Mutating a minibinder against a MarR family regulator

A phenylalanine on one helix of the target, a DNA-binding MarR family transcriptional regulator, meets two aromatic rings from a 66-residue, three-helix minibinder. Around it lie other nonpolar side chains and, to one side, several glutamates.

Target sequence: MQVHKIFLRRLSVLELSATEFSVLVLVGANPGVYLRQLGSALDVSPPNLVAVVDRLVQRGVLARLPSAEDRRLQELHLTDAGRHLLARAEAQVEMFETGLEQSLSAAERRCLDSALKKLAAFDPPRADPSGDPRDDPNQAGA

Starting binder sequence: SAFVAVFLGFLQARRFERLVAEGRIRDERERRRYIARFRRFQERLGAPPELIRLFEGAFSRIRFRR

Modelled complex:
Amino acid sequence: MQVHKIFLRRLSVLELSATEFSVLVLVGANPGVYLRQLGSALDVSPPNLVAVVDRLVQRGVLARLPSAEDRRLQELHLTDAGRHLLARAEAQVEMFETGLEQSLSAAERRCLDSALKKLAAFDPPRADPSGDPRDDPNQAGA
Amino acid sequence: SAFVAVFLGFLQARRFERLVAEGRIRDERERRRYIARFRRFQERLGAPPELIRLFEGAFSRIRFRR
């Protein structure tokens, strides 16, 4: 199950891409964050991130301000409209969480959490050695 | 991908806020324990280190209920 892809479809109603949502979340959580910190956090090239931020600024949901501590750096802040847009995106997360809780028992949720953690742990490292700690061959897809 | 890490980190942040509001995380020791679990989970996802640091900073700024 690709839960994040279902959520992406719900974000499209708000005209938000995955990267745009990620920027809003991180800026909302870290008012004044620098553009290059976002680039490192999202693993997005500087030109692509600048383009995303520019679109969000033009949309009126972000503001760029020079840093008082280092005028060569640009701080990012949510505007009032940006906080409202993020709140609408958060409501989609709440609806998703509520729907998931209603569809799954507590035992099923624990099982799903365990499975997702195992899948995530199996993904790193990138190279596909036979490096399961238990000496099993590559179990991609398990 | 960074989006999956952001999405899951966002859910973990909402959970942290709920636990604080419910009085189930009440002090710096309990906050640090939550942050440590968050970090281990995100590292296993392969999340970029800066993304982890930004979320940890955000967790540190959430005020405890009085």
């Amino acid at each position: 199950m690709q839960v994040h892809k279902i959520f992406l479809r719900r974000l499209s109603v708000l005209e938000l891409s995955a990267t745009e949502f990620s920027v809003l979340v991180l800026v909302g959580a870290n008012p004044g964050v620098y553009l290059r910190q976002l680039g490192s956090a999202l693993d997005v090239s500087p030109p692509n991130l600048v383009a995303v931020v520019d679109r969000l600024v033009q949309r009126g949901v972000l503001a760029r301000l020079p840093s008082a501590e280092d005028r060569r750096l640009q701080e990012l802040h949510l505007t009032d409209a940006g906080r409202h847009l993020l709140a609408r995106a958060e409501a989609q997360v709440e609806m998703f969480e509520t729907g998931l809780e209603q569809s799954l028992s507590a035992a099923e949720r624990r099982c799903l959490d365990s499975a997702l953690k195992k899948l995530a742990a199996f993904d790193p490292p990138r190279a596909d050695p036979s490096g399961d700690p238990r000496d099993d061959p590559n179990q991609a897809g398990a | 991908s960074a989006f999956v890490a952001v999405f899951l980190g966002f859910l973990q942040a909402r959970r942290f806020e709920r636990l604080v509001a419910e009085g189930r995380i009440r002090d710096e020791r309990e906050r640090r324990r939550y942050i440590a679990r968050f970090r281990r989970f995100q590292e296993r996802l392969g999340a970029p280190p800066e993304l982890i640091r930004l979320f940890e900073g955000a967790f540190s700024r959430i005020r405890f209920r009085r």

All structures here are computer models, and every effect on binding is predicted from them rather than measured. Each variant is built on the best design so far and compared with it, and only improvements are carried forward. Mutations are always in the binder.

In F7R+E50F, the replaced ring touches target V3 and F7, and the replaced glutamate hydrogen-bonds to target Q37. For this variant, the predicted strength of binding shrinks greatly. No reliable bound arrangement emerges, perhaps because arginine brings charge into a nonpolar patch.

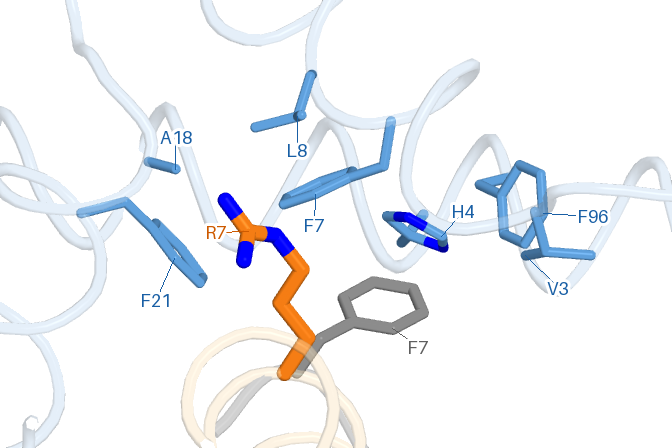
F7R is overlaid on the earlier pose near target V3 and F7, with the old side chain gray, the new one orange and target residues blue. Throughout, dashed lines are the polar contacts of just the one model drawn; the text counts only contacts that most of the models share.

F3E+R44E replaces a ring lying against target H4, L8, A18 and F21, and an arginine grazing target A120 and A121. The pair leaves predicted binding about unchanged and is not kept. The binder shifts, and its E3 touches target A18 and hydrogen-bonds to target T19, which may offset the lost packing.

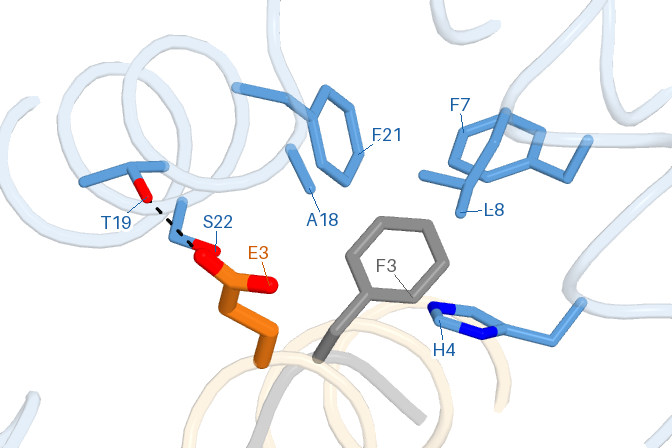
F3E is shown with target H4, A18, T19 and F21.

R18Q+E50Y changes an arginine that brushes target E97 and the glutamate beside target Q37, S40 and A41. Put simply, the binder is expected to stick far less tightly. Its placement is too uncertain for contacts to explain why.

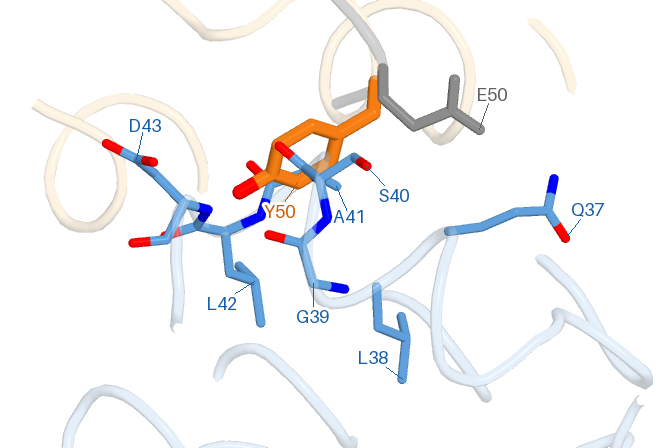
E50Y is overlaid on the earlier pose near target Q37, S40 and A41.

F3L+R61K alters the ring beside target F21 and an arginine that hydrogen-bonds to target N30 and the A29 backbone. This variant is predicted to bind worse. In a shifted pose, binder L3 touches target A18 and T19, while binder K61 keeps only the backbone bond. Since losing the ring is tolerated in F3E+R44E, the missing bond is a plausible cause.

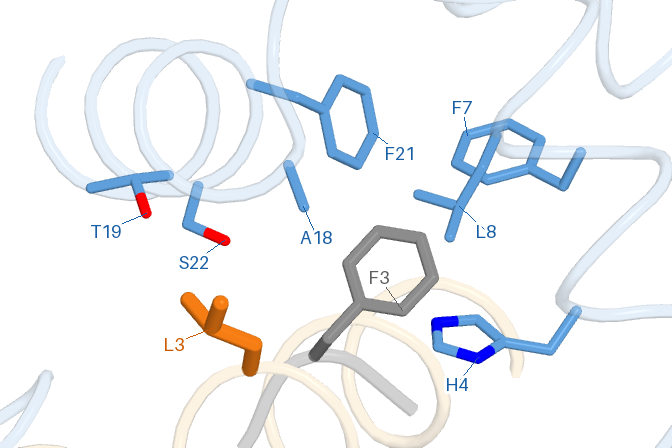
F3L is shown with target A18, T19 and F21.

Binder V6 rests on target S22 and V25, and binder L51 on target A41. With V6L+L51I in the binder, predicted affinity falls steeply. No dependable pose is found, suggesting that extra bulk or different branching fits poorly here, even though both side chains stay nonpolar.

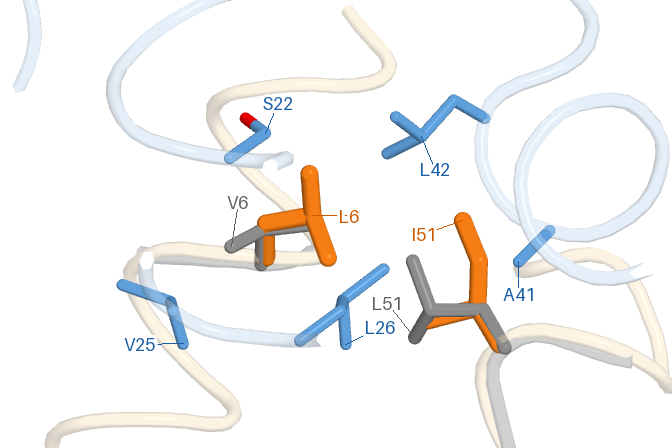
V6L+L51I is overlaid on the earlier pose near target S22, V25 and A41.

R14H+E50L replaces an arginine salt-bridged to target E94 and E97, and the glutamate bonded to target Q37. In silico, it should lower affinity greatly. The binder moves, setting H14 against target V93 and E94, and L50 against target Q37 and A41. The lost polar bonds may contribute, as may repulsion between binder E17 and target E90, now close together.

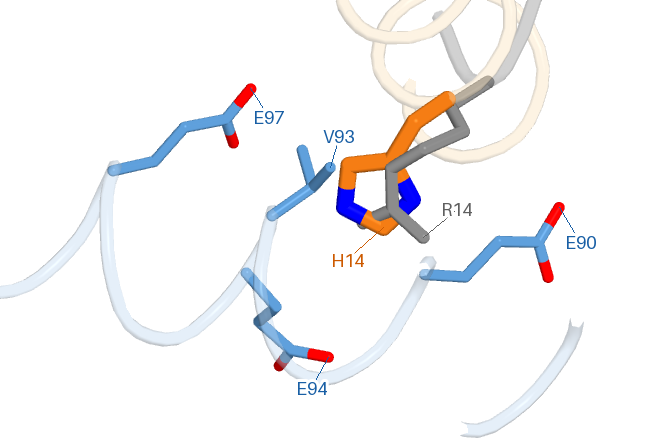
R14H is shown with target V93, E94 and E97.

R18P+L51R changes the arginine at the edge of target E97 and the leucine on target A41. The computed strength of binding shrinks sharply, and no trustworthy pose remains. Proline may disrupt the first helix, since it cannot donate a backbone hydrogen bond, and arginine may suit the nonpolar contact poorly.

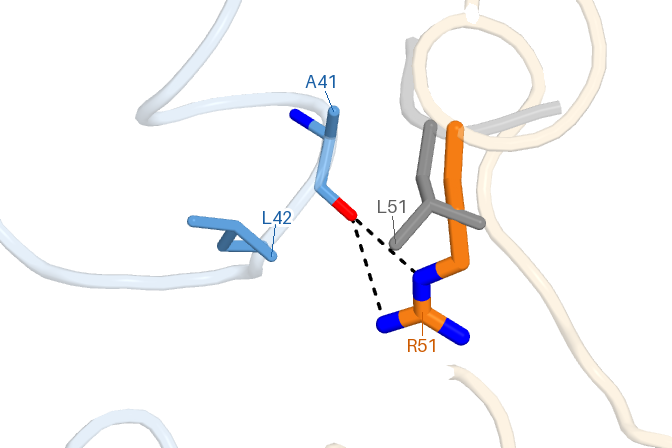
L51R is shown with target A41 and L42.

R44S+G57A replaces the arginine grazing target A120 and A121, and a glycine with no lasting target contact. It strengthens predicted binding and becomes the best design so far. The new serine and alanine only brush target K117 and N30, respectively, but a shift brings binder L11, Q12 and R15 onto target V93, L116 and L112. The benefit may be indirect, with alanine steadying the third helix or the smaller serine letting the binder settle.

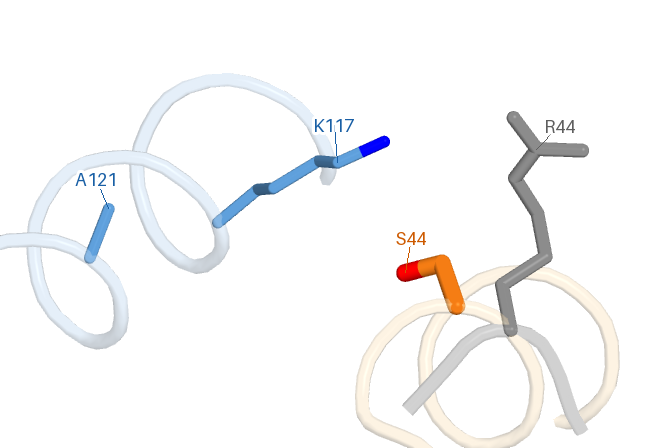
R44S is shown with target K117 and A121.

Binder F7 now touches target F7 and F96, and binder A57 skims target N30. Put simply, F7I+A57S makes the modelled binder stick less tightly. Serine still skims the same residue, while isoleucine keeps target F7 but loses F96, suggesting that the ring's reach is useful.

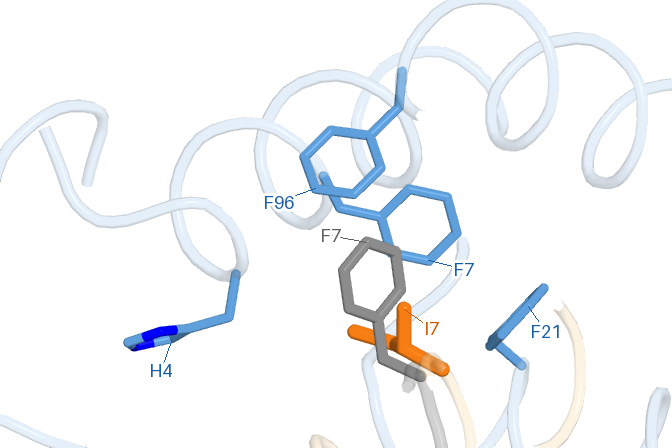
F7I is shown with target F7 and F96.

V6A+F10L trims the valine on target S22 and V25, and the ring among target F21, V25, E90 and V93. The variant is predicted to bind far worse. Leucine keeps the ring's neighbours, but alanine loses target V25, and binder Q12, R15 and R18 lose contacts too. The smaller side chains probably fill the site less completely.

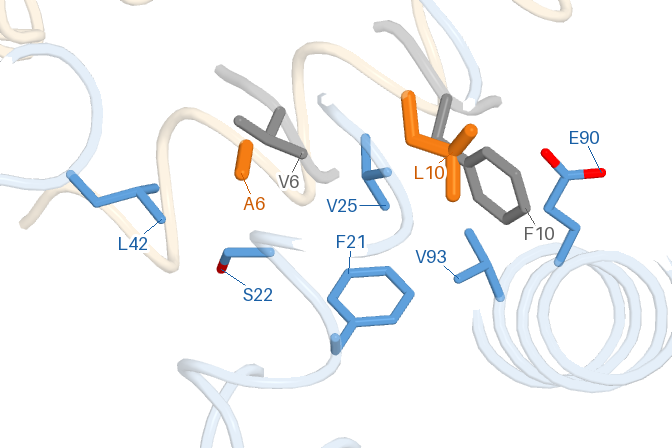
V6A+F10L is shown with target F21, S22, V25 and V93.

Binder R37 grazes target D113, while binder F41 lies against target D113, L116 and K117. When R37I+F41I goes in, computed affinity falls. The pose changes, and I37 reaches target L119, A120 and F122. That apparently cannot make up for binder I41 having no stable partner and binder Q12 and R15 losing contacts.

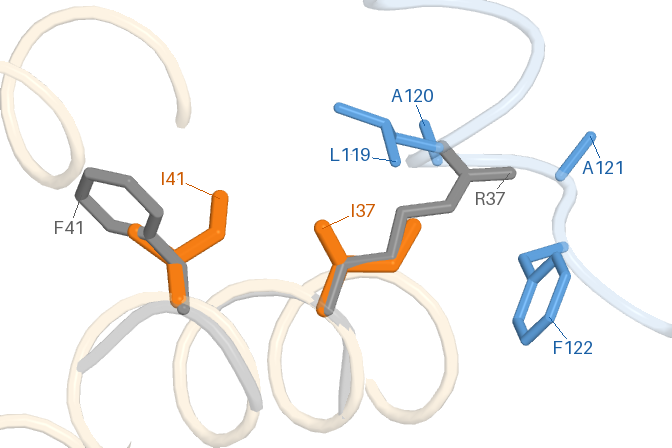
R37I+F41I is shown near target L119, A120 and F122, with the old binder overlaid on the new pose.

F41L+F55Y changes the same ring at position 41 and another resting on target V25 and L26. In silico, it should lower affinity. Tyrosine keeps both partners, but leucine makes no lasting contact, and binder V6, L11 and Q12 lose packing as the pose moves. Losing the ring at 41 again seems costly, although the added hydroxyl could contribute.

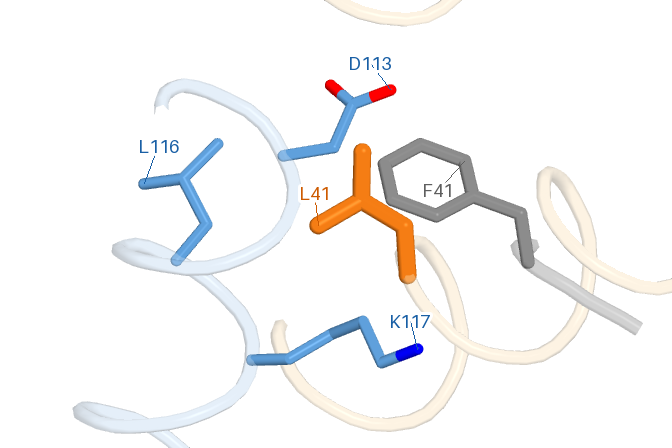
F41L is shown with target D113, L116 and K117.

F10Y+R61Y adds a hydroxyl to the ring beside target F21 and V93, and replaces the arginine bonded to target A29 and N30. Predicted binding strength shrinks greatly, with no convincing bound pose. Burying an unpaired hydroxyl or losing the arginine's hydrogen bonds could be responsible.

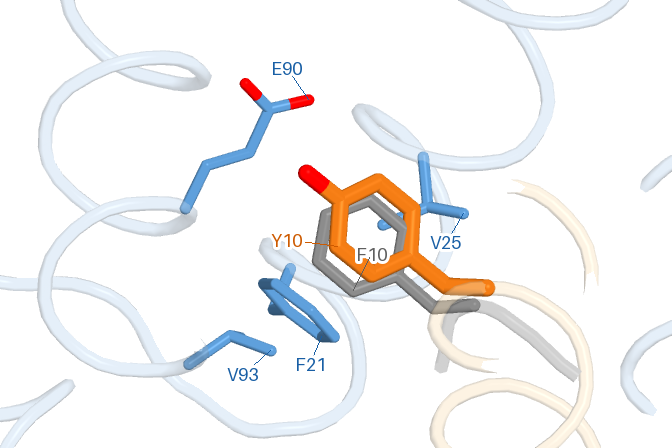
F10Y is overlaid on the earlier pose among target F21, V25, E90 and V93.

F10W+E50M enlarges the ring among target F21, V25, E90 and V93, and replaces the glutamate bonded to target Q37. It strengthens predicted binding, and both mutations are kept. In an adjusted pose, tryptophan holds the old partners and adds target F7 and A89, while methionine lies along target Q37, S40 and A41. Fuller packing by tryptophan is a likely reason, though flexible methionine may also help.

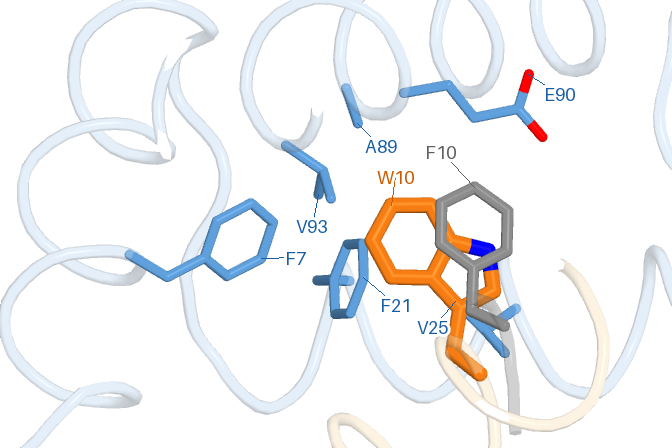
F10W is shown with target F7, F21, A89 and V93.

W10F+F38Y reverses that enlargement, which reaches target F7 and A89, and changes a ring with no regular target contact. This variant is predicted to bind far worse. The binder shifts and phenylalanine loses both added partners, while binder Y38 stays out of contact. Because methionine remains at 50, the result points to tryptophan's value, though an indirect effect of tyrosine is possible.

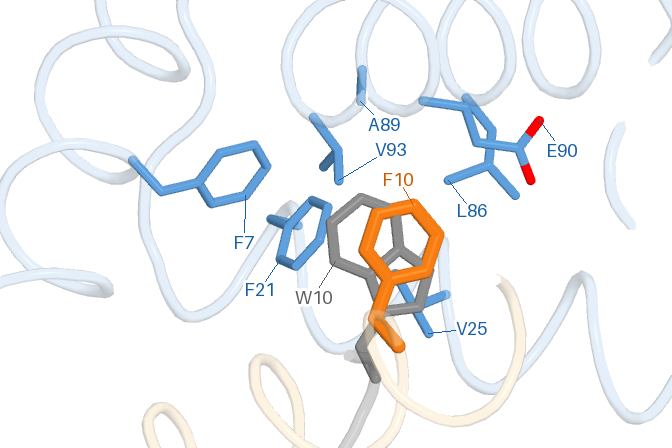
W10F is shown with target F7, F21, A89 and V93.

Binder V4 touches target H4, and P48, in a binder loop, touches target A41. With V4E+P48R, predicted affinity rises, giving a new best design so far. The pose shifts, with glutamate still against target H4. Arginine hydrogen-bonds to the target S40 backbone and forms a salt bridge with target D43, which probably explains much of the gain.

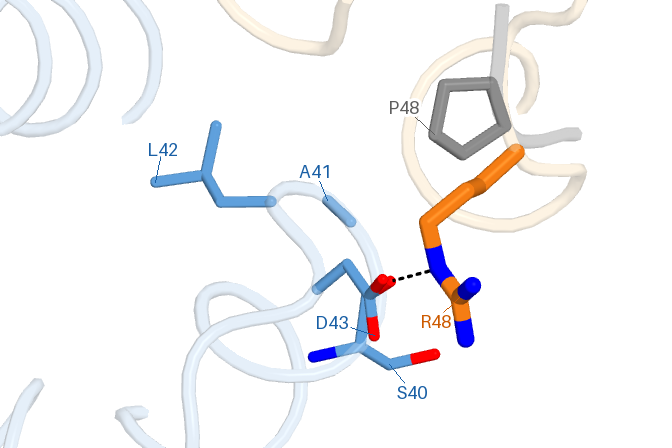
P48R is shown with target S40, A41 and D43.

E4H+R14N replaces the glutamate on target H4 and the arginine that now touches target E90 and pairs with target E97. Put simply, the binder should stick far less tightly in the model. It is repositioned, with its histidine on target V25 and E90 and its asparagine just reaching target H4. As with R14H, removing positive charge may release an anchor.

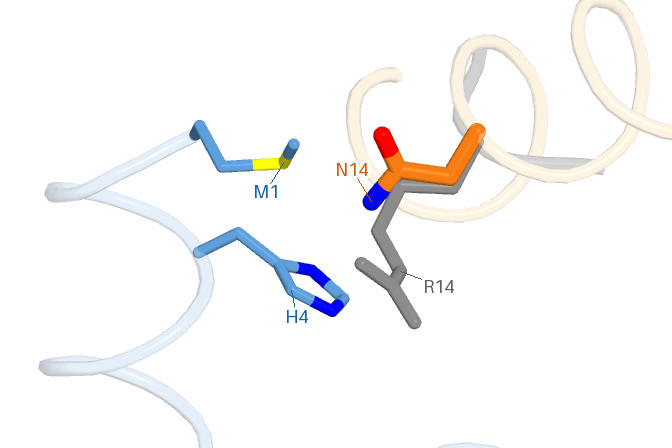
R14N is shown near target M1 and H4, with the old binder overlaid on the new pose.

E4T+F41V changes the glutamate on target H4 and the ring that now rests on target F122. The variant is predicted to bind worse. Threonine only grazes the histidine, valine finds no steady partner, and binder L11 loses target V93. Valine is probably too short to replace the contact between rings.

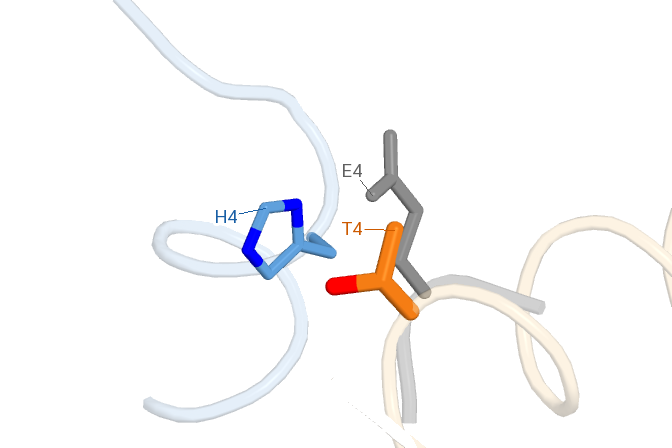
E4T is shown with target H4.

The best design overall carries V4E+F10W+R44S+P48R+E50M+G57A. It is predicted to bind far better than the starting design, and its interface is modelled with confidence.

Final binder sequence: SAFEAVFLGWLQARRFERLVAEGRIRDERERRRYIARFRRFQESLGARPMLIRLFEAAFSRIRFRR

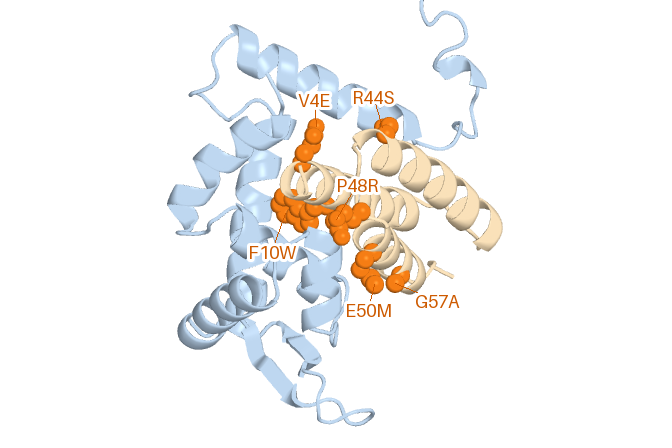
The final complex shows the target in pale blue and the binder in pale orange, with side chains that differ from the start as orange spheres.

Because the mutations come in pairs, each position's role is an inference. The predictions favor a nonpolar face on the binder's first helix, with tryptophan at 10 among target F7, F21, V25, A89 and V93, supported by valine at 6 and phenylalanine at 7. On the second helix they favor phenylalanine at 41, which reaches target F122. On the third, binder M50, L51, L54 and F55 cover the target surface from V25 to A41.

Around this core, the predictions favor arginines at 14 for target E97, at 48 for target S40 and D43, and at 61 for target A29 and N30. Binder position 3 appears more tolerant. They disfavor variants that resize position 6, put charge at 7 or 51, use leucine or tyrosine at 10, remove the charge at 14, or trade the ring at 7 or 41 for an aliphatic side chain.